# A nanobody against an Erysipelotrichaceae DUF2200 domain-containing protein

Target: MSKLNTMTTEFTTYYAHVLKEAEDRNHTKEQVDTIIMWLTGYDEKALNQMIESRIDMEHFIKEAPAIHPNASMIQGRVNGEVVQDMQESTLKTIRQLEVLLEQLNKDEPLSTILRK

Starting nanobody: QVQLVESGGRLVQTGGSLRLSCAASGDTSSIALFGWFRQAPGKEREFVAAIIVIGDYAYYADSVAGRFTISRDNAKNTVALQMNSLKPEDTAIYYCAAFDFAGSGSGYDYWGQGTQVTVSS

This is the structural model for those sequences.
Amino acid sequence: MSKLNTMTTEFTTYYAHVLKEAEDRNHTKEQVDTIIMWLTGYDEKALNQMIESRIDMEHFIKEAPAIHPNASMIQGRVNGEVVQDMQESTLKTIRQLEVLLEQLNKDEPLSTILRK
Amino acid sequence: QVQLVESGGRLVQTGGSLRLSCAASGDTSSIALFGWFRQAPGKEREFVAAIIVIGDYAYYADSVAGRFTISRDNAKNTVALQMNSLKPEDTAIYYCAAFDFAGSGSGYDYWGQGTQVTVSS
Repeated sequence: MSKLNTMTTEFTTYYAHVLKEAEDRNHTKEQVDTIIMWLTGYDEKALNQMIESRIDMEHFIKEAPAIHPNASMIQGRVNGEVVQDMQESTLKTIRQLEVLLEQLNKDEPLSTILRK
Repeated sequence: QVQLVESGGRLVQTGGSLRLSCAASGDTSSIALFGWFRQAPGKEREFVAAIIVIGDYAYYADSVAGRFTISRDNAKNTVALQMNSLKPEDTAIYYCAAFDFAGSGSGYDYWGQGTQVTVSS
């Protein structure tokens, strides 16, 4: 994740990386998409439109229809930063997504990953 | 550990079509994305098209959308760029590139040496 965790990384490049990592661990594109859509409020059509665009991660998050209210329940450490202690920002949301995707790659079920 | 070799570049007339091919060799198991870029004389290298390895999902620069099609043949380990309705503005050296999810750099990790496309009026 360190290669691709900046606000200027192109979303579709980040998405391709995330998909490859998940597929290597026997997880599916559908599971990845479910996590992204849960956090950001994009539906499947809108997510596919963003995948076809050349926007960066900052714009991908800023244009999200609705960050899930339970995103505040996401806790973890990414690159030495304690995510729940970060001030509200686009960067915090990117780190929150990284936490969720790391949980998938550690074989946690979606029922645990998607905060209730 | 990945080598990319482009082929198929040549002189064509405006309105013509051309198919470029990129052969990948070496260990491609961690490649997440293949791309085509181009560079015209005196200009910066620019993105043309890319294809996500998982699902073969393709995307394009606005300047080529609807005219160019990127595709991949996993069995032959090749990536192709079908270029239709060519314009003089498409004249450039075309580069194949590969993005390694295990790589340490901030962009595409592997690049071919390029193939020249020239579109005449």

The site was a largely helical surface, comprising the target's stretch from E10 to D24, K3 and L4 near its N-terminus, and a patch at I51, E52 and R54. All three of the binder's complementarity-determining regions (CDRs) reached it, as did framework residue F47. Residues are numbered sequentially along each chain, not by an antibody scheme.

Every structure and outcome here was computed, and none was confirmed by experiment. Each step applied one or more swaps to the parent, the best design up to that point.

## Step 1: Y59E

Binder Y59, in CDR2, hydrogen-bonded to target E10 and lay against T12, E52 and R54. With Y59E, predicted affinity declined from that of the parent. No reliable pose emerged, but a carboxylate beside the target's E10 and E52 probably traded ring packing for repulsion.

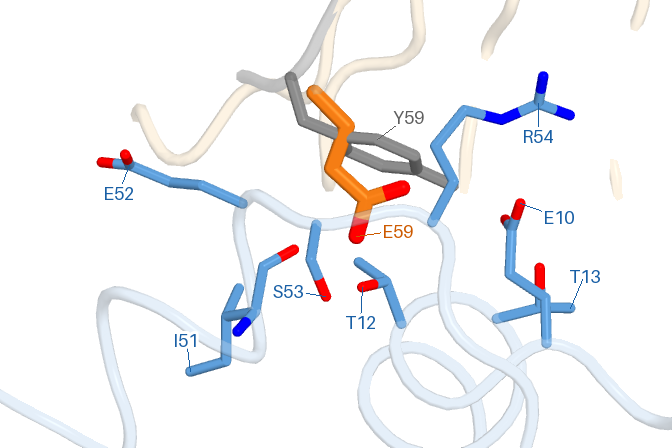
Y59E overlaid on the parent's pose near target E10, T12, E52 and R54, with the old side chain gray, the new one orange and target residues blue. Dashes in these pictures mark polar contacts in a single prediction; some don't hold up in repeat predictions, and the text doesn't count them.

## Step 2: L33N

In CDR1, the binder's L33 rested on target T13 and A16. The L33N variant was predicted to bind far more weakly than the parent. Its placement was uncertain, though a polar amide plausibly made a poor partner for the methyl groups of this patch.

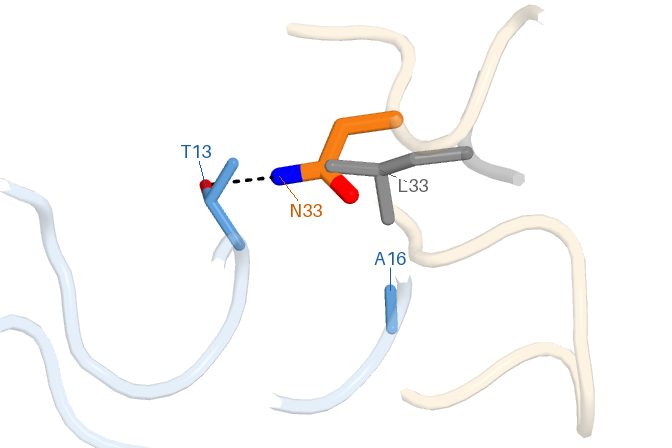
L33N beside target T13 and A16.

## Step 3: I54Y

Binder I54, in CDR2, lay across target L19, K20 and E23. After I54Y, the computed affinity was lower. The variant could not be placed with confidence, and the ring may have been too bulky so close to the helix.

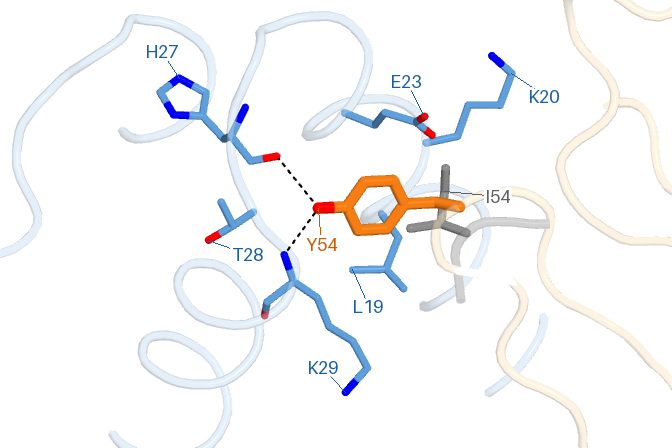
I54Y with target L19, K20, E23 and H27.

## Step 4: L33R, A58T and D100L

Binder L33 covered target T13 and A16, binder A58 grazed target E52, and the backbone of CDR3's D100 hydrogen-bonded to target K3. With all three swaps, the complex was expected to be far less stable. There was no dependable pose. Arginine on a nonpolar patch was one plausible cause, but its effect was not isolated.

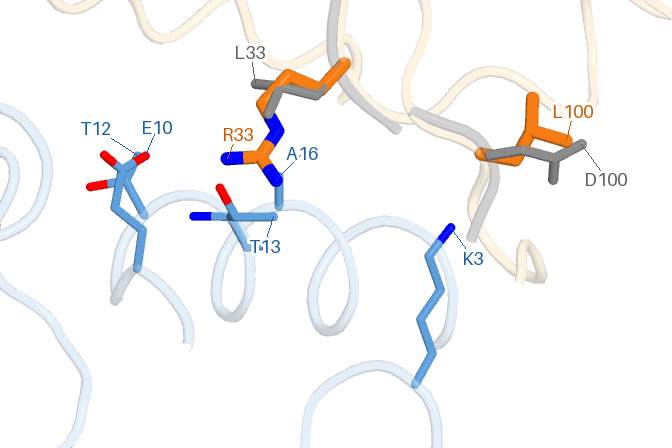
L33R and D100L overlaid on the parent's pose near target K3, T13 and A16.

## Step 5: F99L

The ring of F99, in the binder's CDR3, met target K3, L4 and T13. F99L brought a decline in predicted affinity. The new contacts could not be established, but leucine may have filled this space less completely.

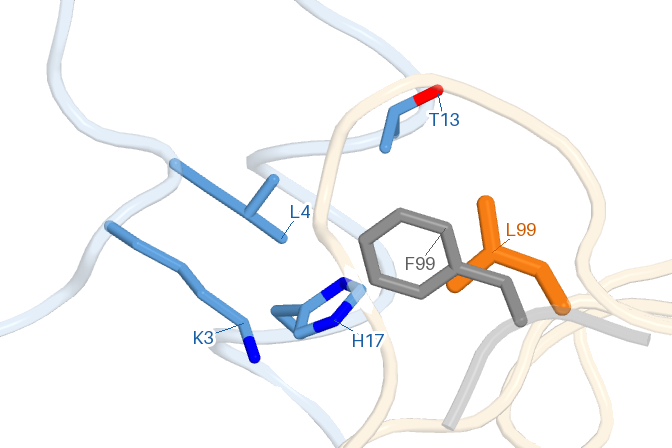
F99L among target K3, L4, T13 and H17.

## Step 6: L33I, I54G and D109T

Binder L33 and I54 lay along the target helix between T13 and E23, while CDR3's D109 formed a salt bridge with target K3. The triple variant was predicted to bind much more weakly than the parent. It had no trustworthy pose. The lost charge pair, a more flexible CDR2 or altered CDR1 packing could each have contributed.

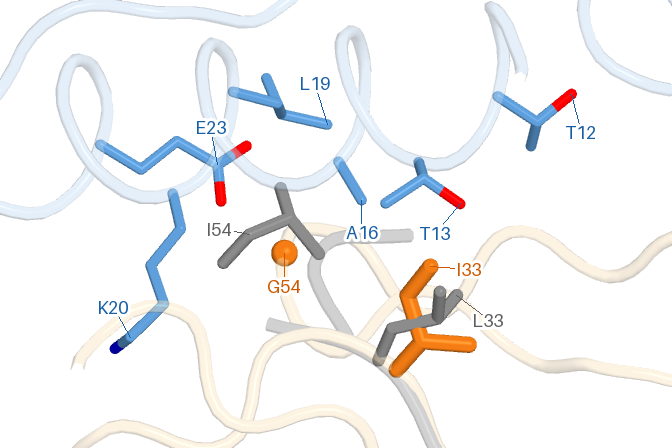
L33I and I54G along target T13, A16, L19, K20 and E23.

## Step 7: L33G

L33G removed the binder side chain that covered target T13 and A16. Afterwards, modelled affinity was far lower. No convincing pose was found, but together with L33N the result suggested that this position needed a nonpolar side chain.

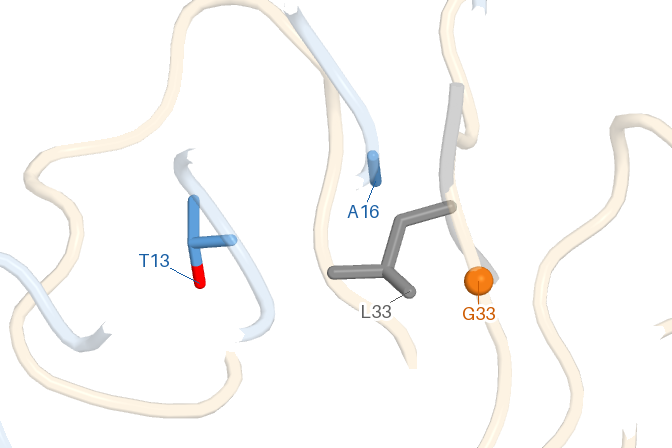
L33G opposite target T13 and A16.

## Step 8: F101Y

In CDR3, binder F101 nestled among target H17, K20, E21 and D24, with a backbone hydrogen bond to H17. Once the binder acquired F101Y, the complex was predicted to be far more stable, and this variant became the parent. Tyrosine kept the same neighbours and made a hydrogen bond to target D24, although the backbone bond was no longer seen. Its hydroxyl probably suited the acidic rim while the ring preserved the packing.

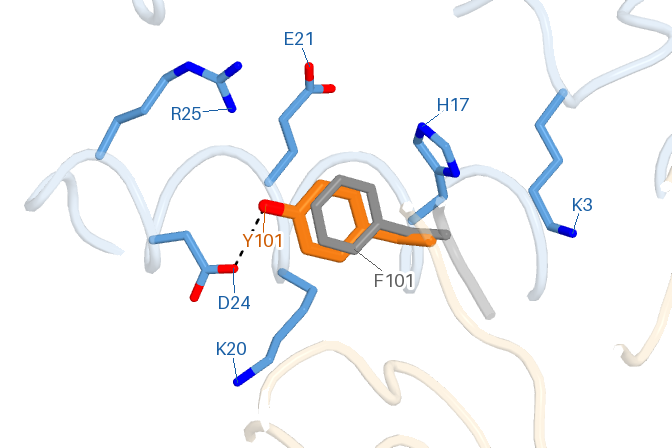
F101Y among target H17, K20, E21 and D24.

## Step 9: S29R, Y101R and S104T

The backbone of CDR1's S29 hydrogen-bonded to target K20. In CDR3, Y101 bonded to target D24, and binder S104 brushed target K3. Predicted affinity for the three swaps fell steeply from the parent's. The geometry was unresolved; losing the aromatic ring was a likely cost, though inseparable from the other changes.

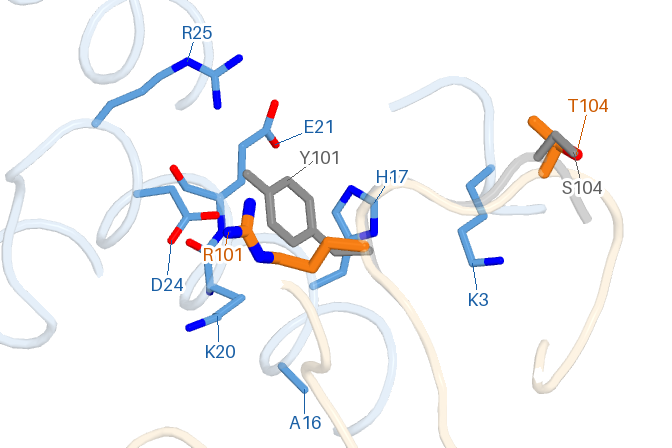
Y101R and S104T overlaid on the parent's pose near target K3, H17, K20, E21 and D24.

## Step 10: F99I

Isoleucine replaced the binder ring that had met target K3, L4 and T13. The F99I variant was computed to bind far more weakly than the parent. It gave no reliable pose. As with leucine, a smaller aliphatic side chain seemed unable to replace the ring when nothing else changed.

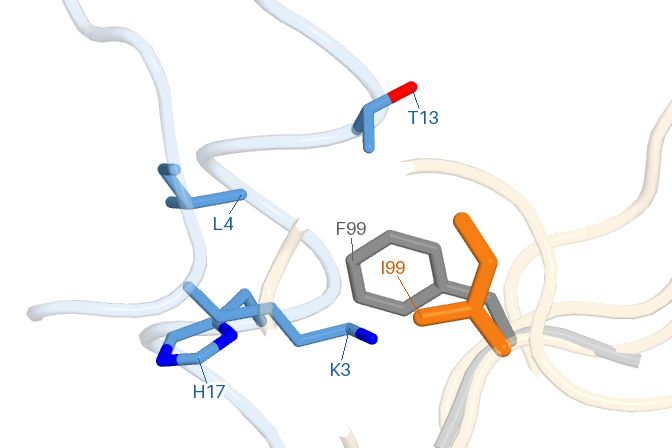
F99I overlaid on the parent's pose near target K3, L4, T13 and H17.

## Step 11: S29G, F99H and Y101H

Binder S29 held target K20 through its backbone, while the binder's F99 and Y101 rings covered the target around T13 and H17. After these swaps, expected affinity was much lower. The pose was doubtful. Smaller, more polar rings may have packed less well, and glycine may have loosened CDR1.

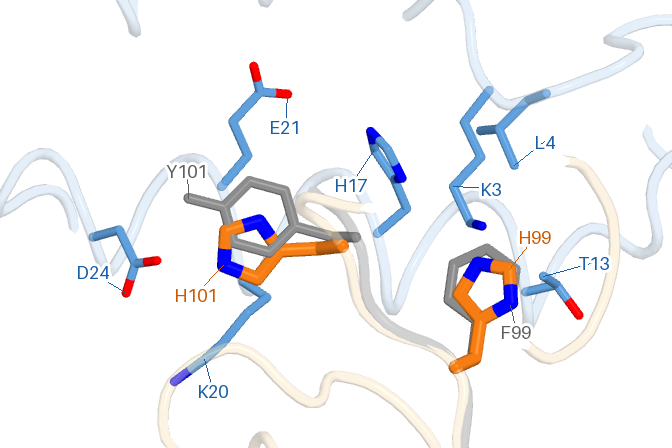
Y101H and F99H with target K3, L4, T13, H17, E21 and D24.

## Step 12: A32I, L33I and F99I

In CDR1, A32 touched target A16 and K20, beside binder L33 on target T13 and A16. Binder F99 faced target K3, L4 and T13. With these swaps, the modelled complex was more stable, and all three were carried forward.

Binder I32 additionally reached target H17, binder I33 lay on target T12 and A16, and binder I99 only skimmed target T13. The binder's Y101 left target D24 and hydrogen-bonded to E21 and, through its backbone, H17. Binder D100 lost its bond to target K3. Since F99I alone had been very costly, the CDR1 pair apparently compensated, perhaps by fitting the helix more closely.

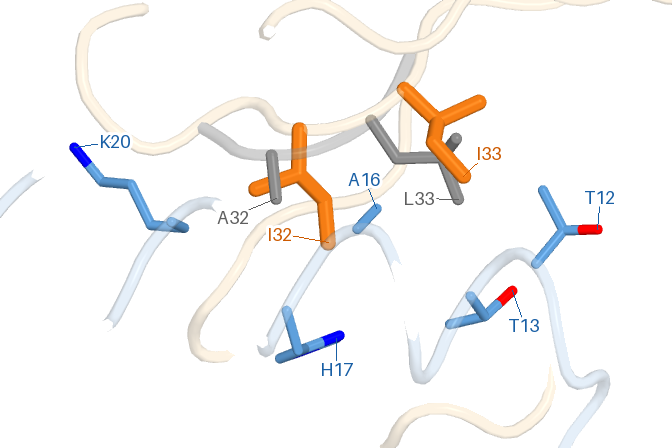
A32I and L33I against target T12, T13, A16, H17 and K20.

## Step 13: I54R, I99S and G105Y

Binder I54 spanned target L19, K20 and E23. In CDR3, I99 and G105 lightly touched target T13, the glycine also grazing L4 and T9. The swaps produced a large decline in predicted affinity.

Binder R54 formed salt bridges with target E23 and D24 but approached the like-charged K20. Binder S99 made no steady contact, whereas Y105 spread over target K3, L4, T9, Y14 and H17. Repulsion or the cost of burying charge may have outweighed the added contacts, though no swap could be singled out.

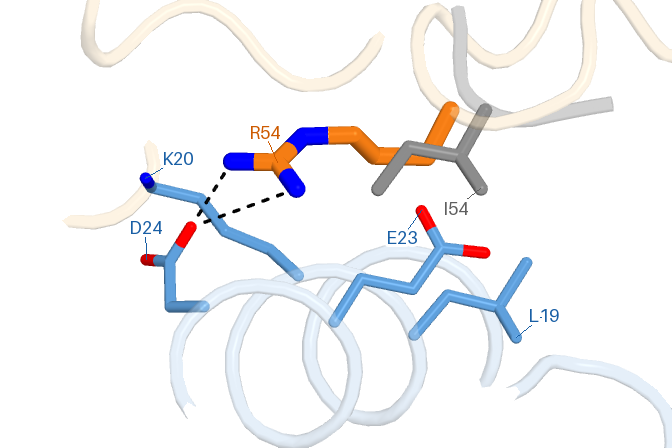
I54R near target L19, K20, E23 and D24.

## Step 14: I33L, I52M and I54W

Binder I33 and CDR2's I52 shared target T12 and A16, I52 also met target Y15, and binder I54 covered target L19, K20 and E23. Against the parent, this variant was predicted to bind far more weakly.

The pose shifted. Binder L33, M52 and Y59 all lacked contact with target T12, although M52 reached target L19, and binder W54 retained only target E23. The larger CDR2 side chains may have displaced the binder.

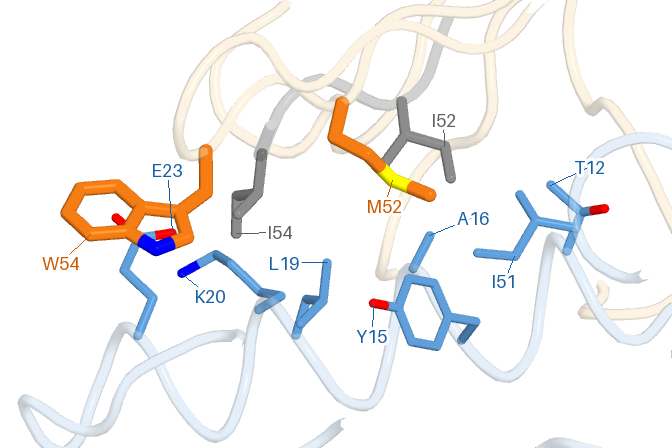
I52M and I54W with target T12, Y15, A16, L19 and E23.

## Step 15: I54A

I54A shortened the binder side chain lying on target L19, K20 and E23. After the swap, predicted affinity was higher, and the variant became the parent. Alanine touched only target L19. The contacts alone did not explain the gain, but a methyl group may have kept the useful nonpolar contact without crowding the charged neighbours.

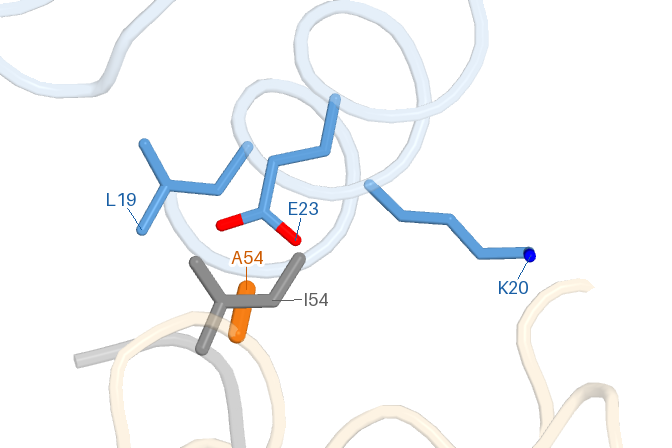
I54A beside target L19, K20 and E23.

## Step 16: A54V, A58T and I99K

Binder A54 rested on target L19, binder I99 now sat against target T13, and binder A58 had no lasting contact. With these swaps, the complex was expected to be less stable. Valine extended to target E23, lysine stayed on T13 and threonine remained unengaged, while binder I52 lost target T12. Renewed bulk at position 54 or an unpaired charge at 99 might have been responsible.

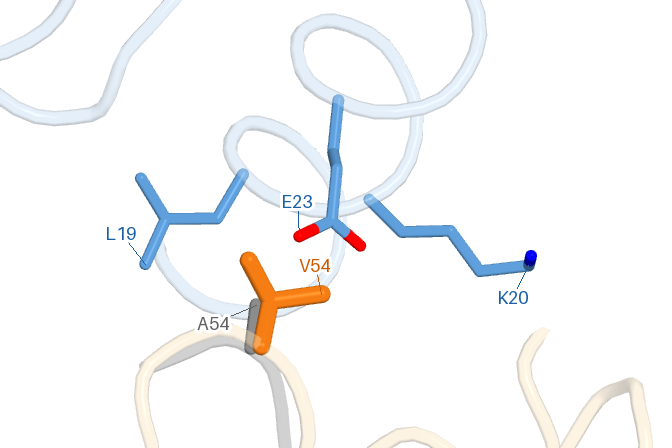
A54V with target L19, K20 and E23.

## Step 17: G103L

G103, in the binder's CDR3, made only glancing contact with target L4. For G103L, computed affinity declined from the parent's. Leucine merely brushed target K3, while binder I99 lost target T13 and binder Y101 lost both packing and hydrogen bonding with target E21. A new backbone bond from binder G55 to target E23 did not make up the difference. Glycine probably allowed a loop shape that seated its neighbours.

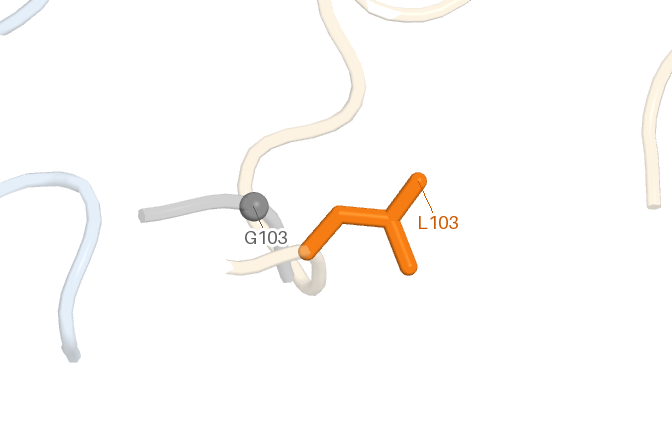
G103L, with no target residue near enough to be drawn.

## Step 18: A54V, I99K and A102N

Binder A54 and I99 touched target L19 and T13, respectively, and CDR3's A102 grazed target K3. The variant and the parent were predicted to bind about equally, so the parent was kept.

Binder K99 formed a salt bridge with target E10 and a hydrogen bond to T13. Valine covered target L19, K20 and E23, asparagine found no steady partner, and binder Y57 gained target N48. Pairing the lysine's charge may have offset a cost seen in step 16, though the variants also differed at binder positions 58 and 102.

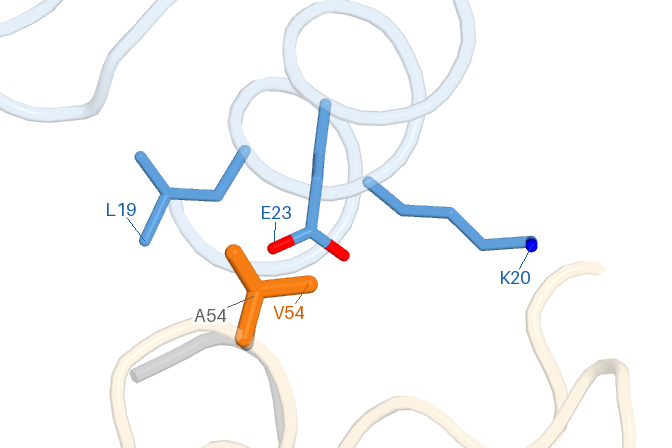
A54V facing target L19, K20 and E23.

## The resulting design

The best design came from step 15. It carried A32I, L33I, I54A, F99I and F101Y, had a confidently modelled interface, and was predicted to bind far more tightly than the starting nanobody.

Final nanobody: QVQLVESGGRLVQTGGSLRLSCAASGDTSSIIIFGWFRQAPGKEREFVAAIIVAGDYAYYADSVAGRFTISRDNAKNTVALQMNSLKPEDTAIYYCAAIDYAGSGSGYDYWGQGTQVTVSS

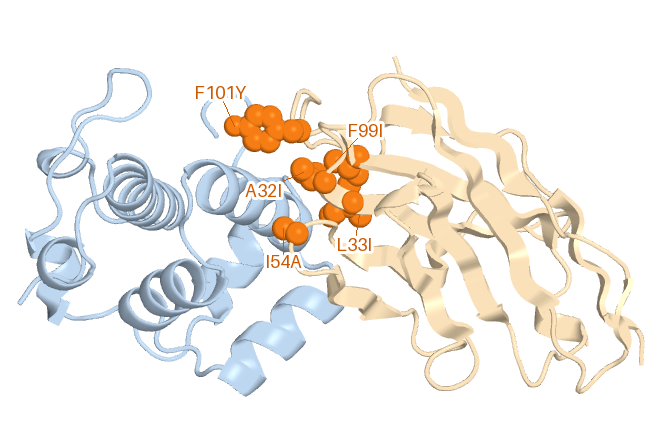
The whole final complex, with the target pale blue, the binder pale orange and side chains that differ from the start as orange spheres.

## What the target wants from a binder

The predictions favored nonpolar packing around target A16, supplied by isoleucines at binder positions 32, 33 and 52. They favored tyrosine at binder position 101, with its ring against target H17 and K20 and its hydroxyl near an acidic residue, and a small alanine at binder position 54 facing target L19. The binder's aromatic F47, Y57 and Y59 covered the target's I51, E52 and R54 patch, although only Y59 was varied. Binder position 99 preferred phenylalanine to leucine or isoleucine in single swaps, and accepted isoleucine alongside the CDR1 changes.

On the binder, the predictions disfavored a polar residue or glycine at 33, bulky residues at 54, glutamate at 59 and leucine in place of G103. Every variant lacking phenylalanine or tyrosine at 101 also fared badly, though always with other swaps present. Overall, a close fit to the helix appeared to matter more than added contacts or salt bridges.